# Nanobody variants against a Pseudomonas RelE/ParE toxin

The target was a type II toxin-antitoxin system RelE/ParE family toxin from Pseudomonas.

Target sequence: MRTIALTEKARSDLLSIHEYYVANAGPKVAAGIILHLLEKLDPLTIFSSMGRPALRPGVRELVFVRYPFLALYRINDQEIQVIRIRHQRNA

Starting nanobody, numbered sequentially: DVQLVESGGGVVQPGGSLRLSCVASGYSFLSLIMGWYRQAPGKEREKVAHIIPVVKTDYADSAKGRFTISRDESKNTVYLQMNSLRPEDTAAYYCRADSRRYKRTYWGQGTLVTVSS

Predicted starting complex, target first:
Amino acid sequence: MRTIALTEKARSDLLSIHEYYVANAGPKVAAGIILHLLEKLDPLTIFSSMGRPALRPGVRELVFVRYPFLALYRINDQEIQVIRIRHQRNA
Amino acid sequence: DVQLVESGGGVVQPGGSLRLSCVASGYSFLSLIMGWYRQAPGKEREKVAHIIPVVKTDYADSAKGRFTISRDESKNTVYLQMNSLRPEDTAAYYCRADSRRYKRTYWGQGTLVTVSS
């Protein structure tokens, strides 16, 4: 089983999403959304290929169902590295 | 299931520092809400700090300015950096994890911190 990690850019993306929802839905709802996105990433530690290939070689994307985001990630020997969390219209 | 193993406790003089580590085993680390609690002899277990991933950290008043909680997801580890230790910080320190997915709370076995006066 691989570990899973967020790059600084992915963490910044999640912080921006959090800030948006704090402003639009309040801090409790915003925290719940962030935790939901992270929960949907957890299975990548076992099912690393459950996303689909992205345009860049070696990068995969996981499309979230409940919110209009996707995660870009790489698989290496020891970890799943989440590179970005983007809005689907900006991906 | 998540299993938590703490380390880094020991005996230090007042004003000293320790870094506690908690290694989580299991595949659900990224979304876990992690925290540190402590229990001195004869007292109730109390929160020291917790971290909601990405969102925030939170500290008990007794810890603010002296203790720092942090995470390293690549190592499935949460840390508590404790500076300016005082005799009243003497306690067993427990790692706690909360999983929203499984609606479960997990506790480690604890690591002892003794601050000699």

All structures and binding changes were predicted computationally, and none was measured.

## Contacts across the three CDRs

L30Y changed the binder's CDR1 leucine, which nestled among target Ile4, Leu6, Leu38 and Leu41 and hydrogen-bonded through its backbone to Asp42. The variant sharply reduced predicted binding relative to the starting design. No reliable pose emerged, suggesting that tyrosine was too large or polar for this hydrophobic pocket.

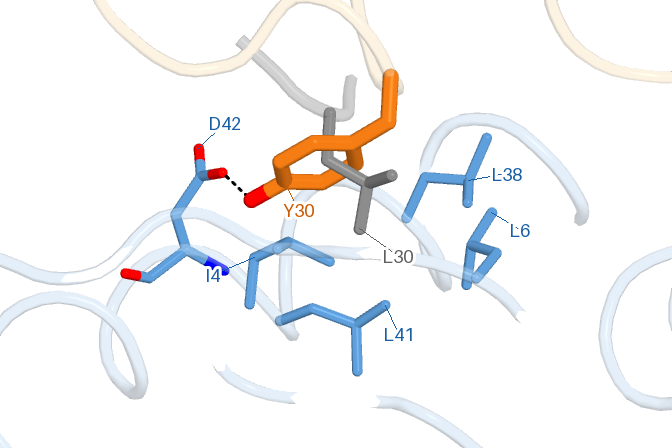
L30Y with target Ile4, Leu6, Leu38, Leu41 and Asp42, showing the old side chain in gray, the new in orange and the target's residues in blue. Throughout, dashed lines are the polar contacts of just the one model drawn; the text counts only contacts that most of the models share.

R100I replaced a CDR3 arginine that lay against target Leu35 and Glu39, formed a salt bridge with Glu39 and hydrogen-bonded to the Gly32 backbone. Predicted engagement faded markedly. Isoleucine only grazed Leu35, and the missing polar interactions probably explained the loss.

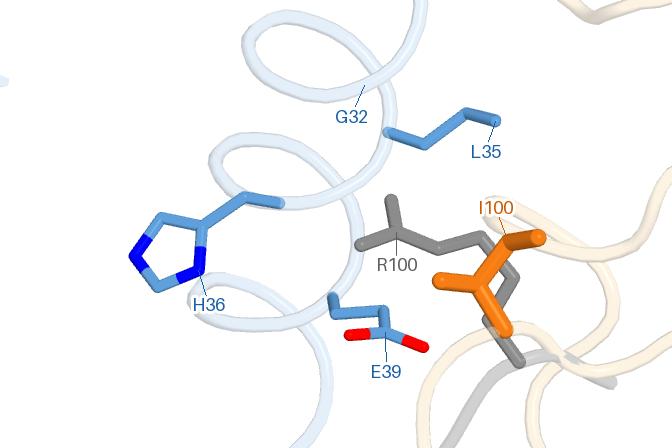
R100I with target Gly32, Leu35, His36 and Glu39.

Y27H altered a CDR1 tyrosine resting on target Met1 and Ile46. The variant matched the working design in predicted binding and was not kept. Histidine merely brushed Met1, so the tyrosine's packing apparently contributed little.

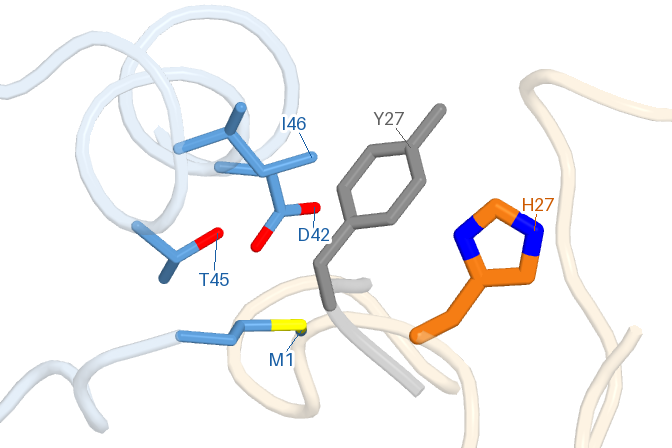
Y27H with target Met1, Asp42, Thr45 and Ile46.

V54T changed a CDR2 valine that contacted target Leu14, Leu15 and Ile34. Introducing it greatly lowered predicted affinity. Threonine retained only Leu14. It resembles valine in shape, so its hydroxyl was probably a poor match for this nonpolar patch.

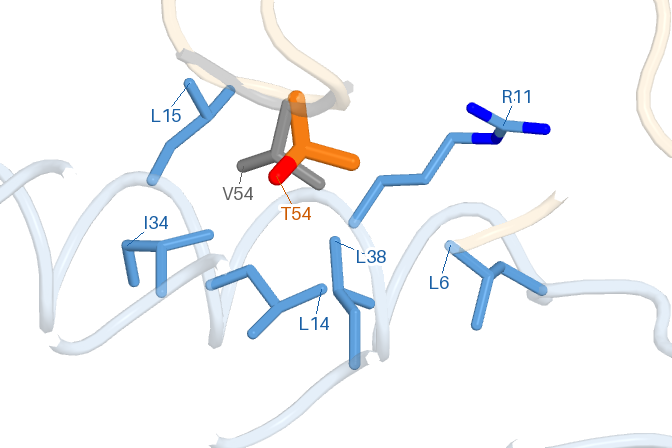
V54T with target Leu6, Arg11, Leu14, Leu15, Ile34 and Leu38.

## The Asp42 region and the CDR2 patch

S28G removed the side chain of a CDR1 serine that only skimmed target Asp42. Predicted affinity increased, and the variant became the working design. Glycine stayed just as peripheral, but binder Tyr27 gained packing against target Asp42 and Pro43, and binder Ser31 gained a backbone hydrogen bond to Asp42. Glycine's flexibility may have let the loop settle differently.

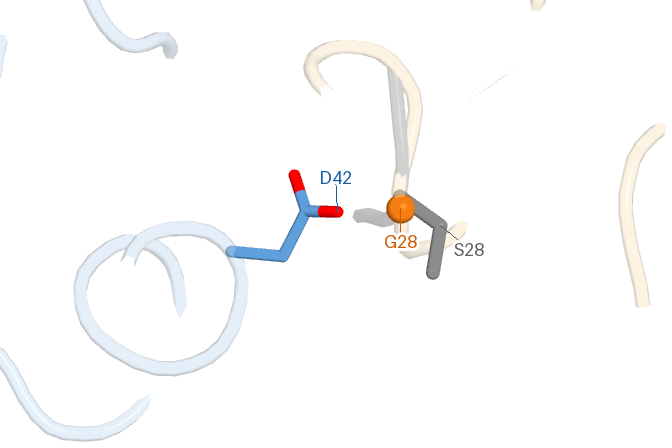
S28G with target Asp42.

I52V shortened a CDR2 isoleucine that leaned on target Leu35. It did essentially nothing to predicted binding and was set aside. Valine still reached Leu35, which apparently sufficed, although binder Arg101 lost contact with target Glu39.

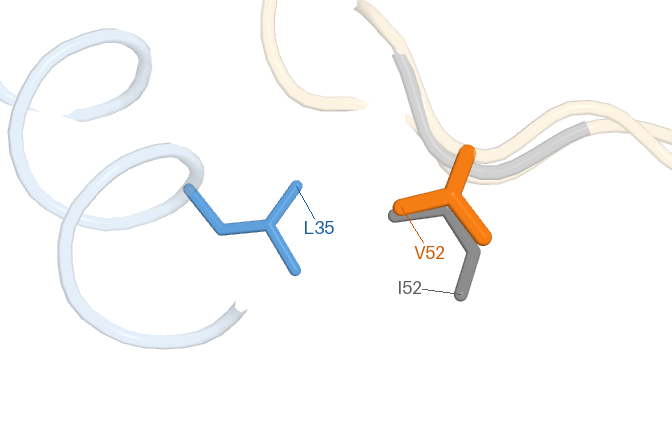
I52V with target Leu35.

V54L enlarged the CDR2 valine that sat against target Leu14, Leu15 and Ile34. Engagement likely remained steady, and valine was retained. Leucine traded Ile34 for Arg11 and Leu38, while binder Arg100 lost its hydrogen bond to target Gly32. Alongside V54T, this suggested that nonpolar character mattered more here than exact size.

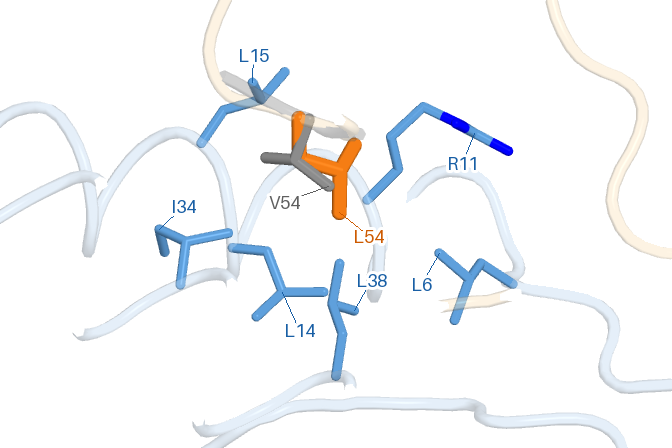
V54L with target Leu6, Arg11, Leu14, Leu15, Ile34 and Leu38.

## CDR1 along the Leu38 to Ile46 stretch

Y27M replaced the binder tyrosine, which by then lay against target Asp42, Pro43 and Ile46. The variant was predicted to equal the working design and was not adopted. Methionine held only Ile46, and binder Arg101 was no longer near the similarly charged target Lys40. An aromatic ring seemed unnecessary at position 27.

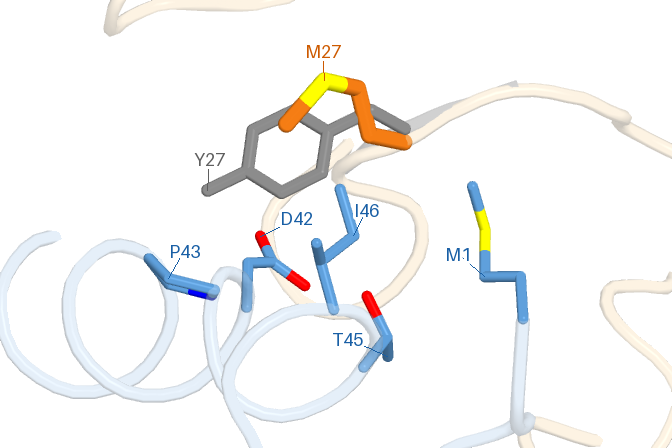
Y27M with target Met1, Asp42, Pro43, Thr45 and Ile46.

G28K put a long, positive side chain on the binder where glycine had grazed target Asp42. It lowered predicted affinity. Lysine also made only glancing contact with Asp42 and formed no salt bridge, leaving the decline unexplained by the contacts.

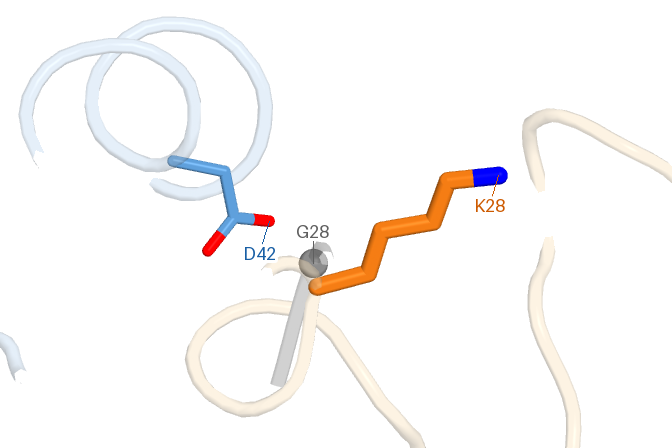
G28K with target Asp42.

L30E substituted the binder leucine lodged among target Ile4, Leu6, Leu38 and Leu41, next to Asp42. Predicted affinity decreased steeply. The variant could not be placed reliably, probably because burying a carboxylate among hydrophobic residues and near an aspartate is costly.

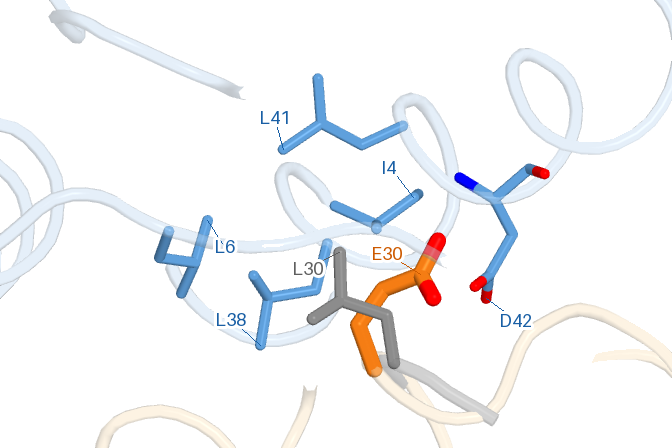
L30E, laid onto the earlier design's pose, with target Ile4, Leu6, Leu38, Leu41 and Asp42.

S31I changed a CDR1 serine that touched target Leu38 and Glu39 and hydrogen-bonded to Asp42 through both side chain and backbone. It severely reduced predicted binding. No dependable pose was found. Isoleucine lacks the hydroxyl, and its branched bulk may have crowded the target helix.

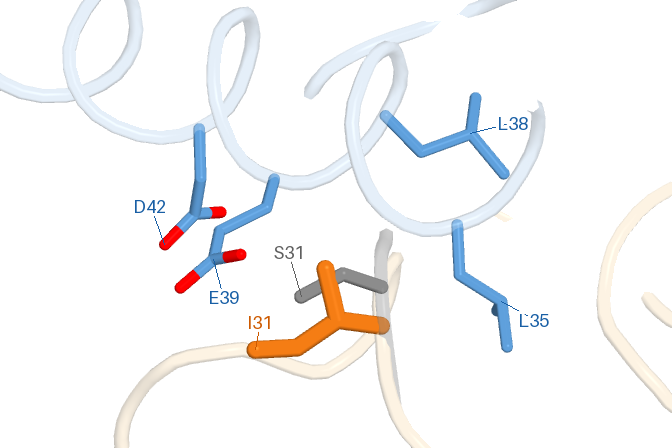
S31I with target Leu35, Leu38, Glu39 and Asp42.

Y27L again replaced the binder tyrosine over target Asp42, Pro43 and Ile46. Predicted engagement held level, and tyrosine stayed. Leucine contacted Met1 and Ile46. Binder Arg100 took over packing on target Glu39 from Arg101, which also left the vicinity of target Lys40. Position 27 again appeared permissive.

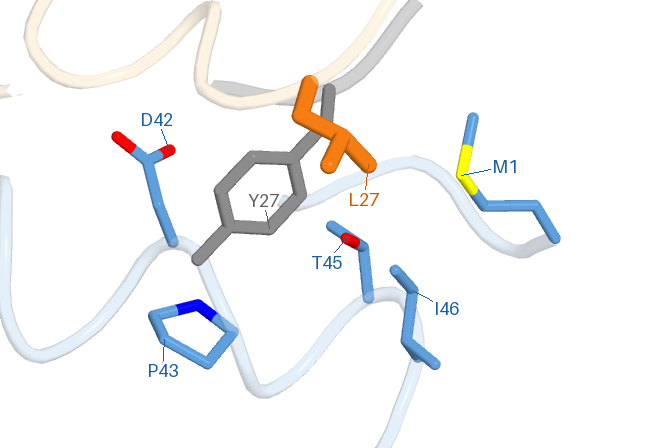
Y27L with target Met1, Asp42, Pro43, Thr45 and Ile46.

S31Y placed a phenol on the binder where serine had met target Leu38, Glu39 and Asp42. The variant fell far short of the working design in predicted binding. Tyrosine contacted all three and hydrogen-bonded to Asp42, but the backbone bond disappeared. Binder Tyr27 lost target Pro43 and Ile46, and binder Leu30 lost target Leu41, suggesting that the ring displaced the loop.

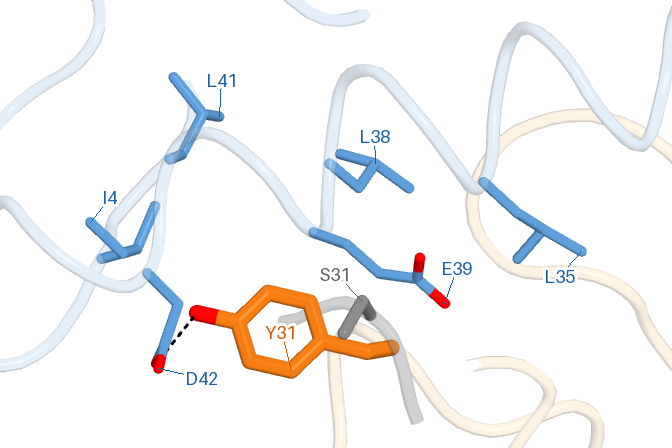
S31Y with target Ile4, Leu35, Leu38, Glu39, Leu41 and Asp42.

S31H exchanged the same binder serine, with its two hydrogen bonds to target Asp42, for histidine. The change lowered predicted affinity, though less than isoleucine or tyrosine had. Histidine preserved both bonds and the contacts with target Leu38 and Glu39, so no lost interaction explained the result. All three replacements were larger than serine, which pointed to limited room.

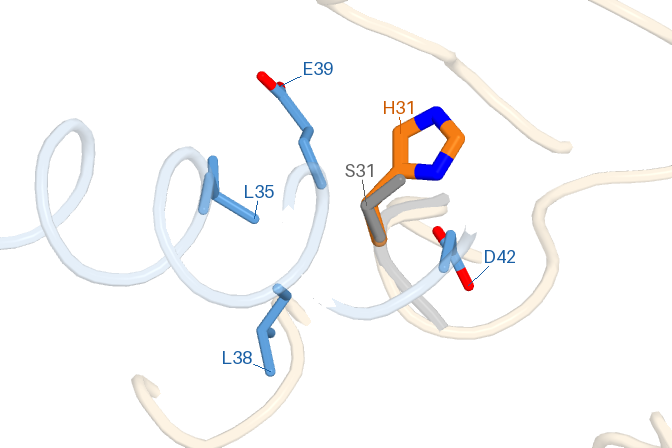
S31H with target Leu35, Leu38, Glu39 and Asp42.

G28Y added an aromatic ring at the binder glycine bordering target Asp42. Predicted affinity was maintained, and glycine remained in the working design. Tyr28 lay against target Asp42 and Pro43 while binder Tyr27 lost those same contacts, an apparently even exchange. Small size was therefore not essential at position 28.

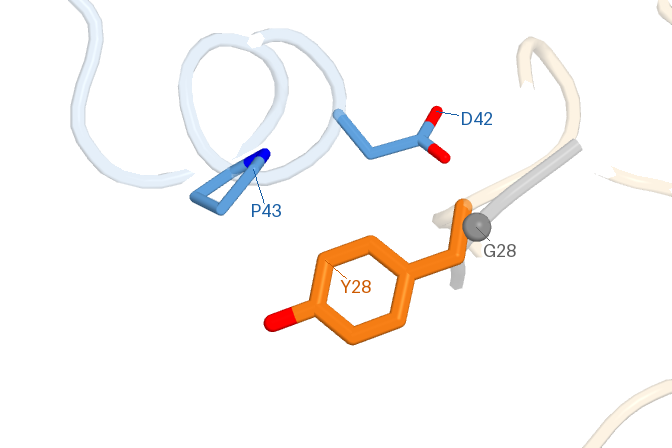
G28Y with target Asp42 and Pro43.

## The flanks of CDR1 and the CDR3 contact

L32M changed a CDR1 leucine that had no persistent contact with the target. It improved predicted binding and was carried forward with S28G. Methionine made no lasting contact either. Binder framework residue Glu73 gained packing against target Ala5, and binder Ser31 lost its backbone bond to target Asp42. The benefit was presumably indirect, perhaps through loop positioning.

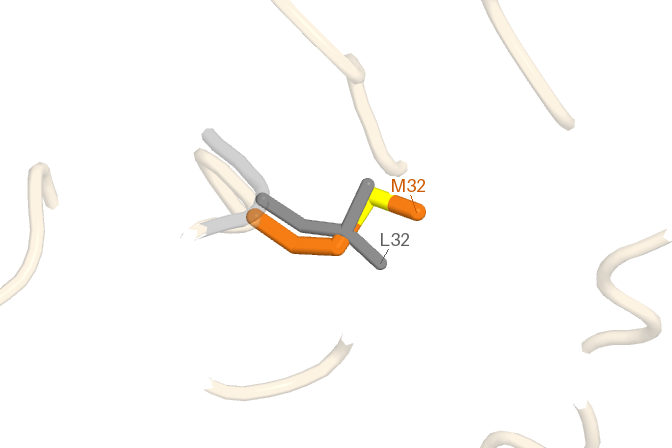
L32M, with no target residue close enough to be drawn.

G26A added a methyl group to a CDR1 glycine that lightly touched target Met1. Predicted engagement weakened greatly. Alanine's contact was equally slight, while binder Glu73 lost target Ala5 and binder Ser74 gained a backbone hydrogen bond to target Thr3. These small shifts did not explain so large a loss, but the loop may need a backbone conformation that favors glycine.

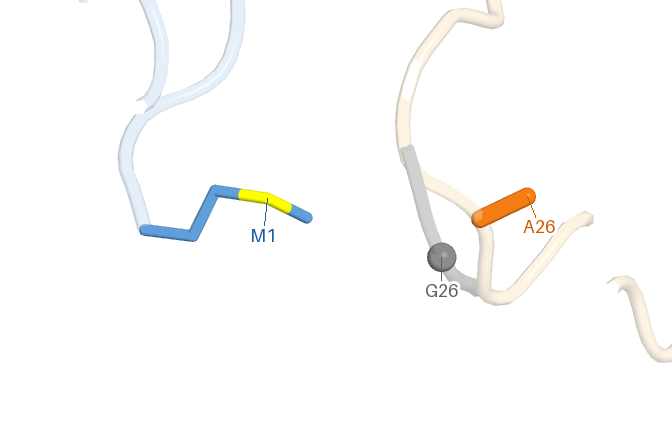
G26A with target Met1.

R100I was tried again on the S28G+L32M design, where the binder arginine touched target Leu35, bonded to the Gly32 backbone and paired with Glu39. The variant underperformed the working design in predicted binding, though by less than before. Isoleucine rested against Leu35 this time, which may have softened the loss of both polar interactions.

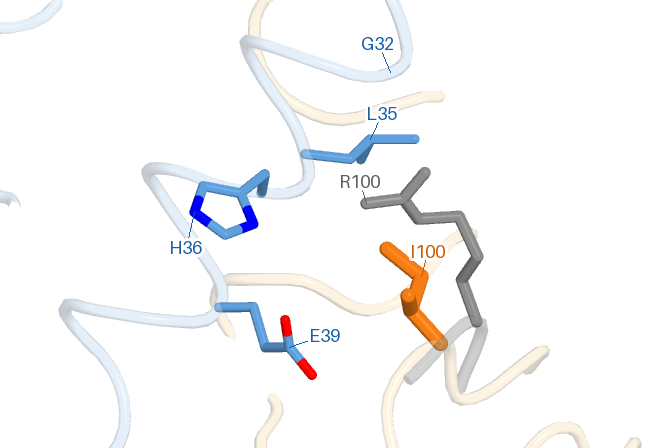
R100I in the S28G+L32M design, with target Gly32, Leu35, His36 and Glu39.

## The resulting interface

The best design was S28G+L32M. Its interface was modelled with confidence, and it was predicted to bind far better than the starting nanobody.

Final sequence: DVQLVESGGGVVQPGGSLRLSCVASGYGFLSMIMGWYRQAPGKEREKVAHIIPVVKTDYADSAKGRFTISRDESKNTVYLQMNSLRPEDTAAYYCRADSRRYKRTYWGQGTLVTVSS

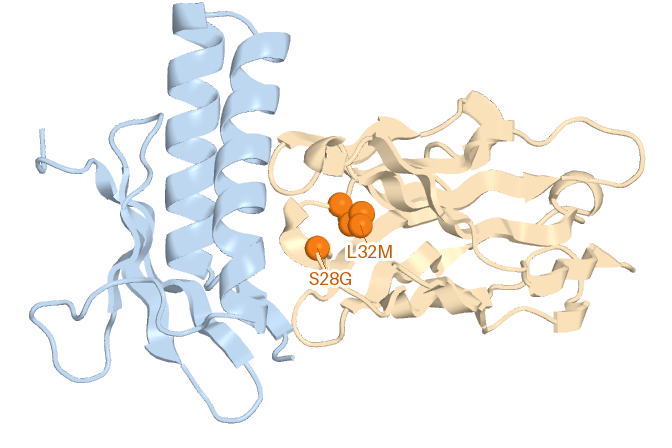
The whole final complex, with the target in pale blue, the binder in pale orange and the side chains that differ from the start as orange spheres.

The predictions favored a binder that covered the target's hydrophobic surface with aliphatic side chains. Binder Leu30 suited the pocket formed by target Ile4, Leu6, Leu38 and Leu41, and valine or leucine at binder position 54 suited the patch at target Leu14 and Leu15. Isoleucine or valine at position 52 served against target Leu35. Binder Pro53 and Val55 extended this nonpolar surface, and Glu73 paired with target Arg11, but these three were never varied.

At the target's acidic residues, the predictions favored a small hydrogen-bonding serine at binder position 31, facing Asp42, and arginine at 100, facing Glu39. Elsewhere in CDR1 they favored glycine at 26, glycine or tyrosine at 28 and methionine at 32, while position 27 accepted every replacement tried. They argued against tyrosine or glutamate at 30, threonine at 54, larger side chains at 26 or 31, lysine at 28, and exchanging the arginine at 100 for isoleucine.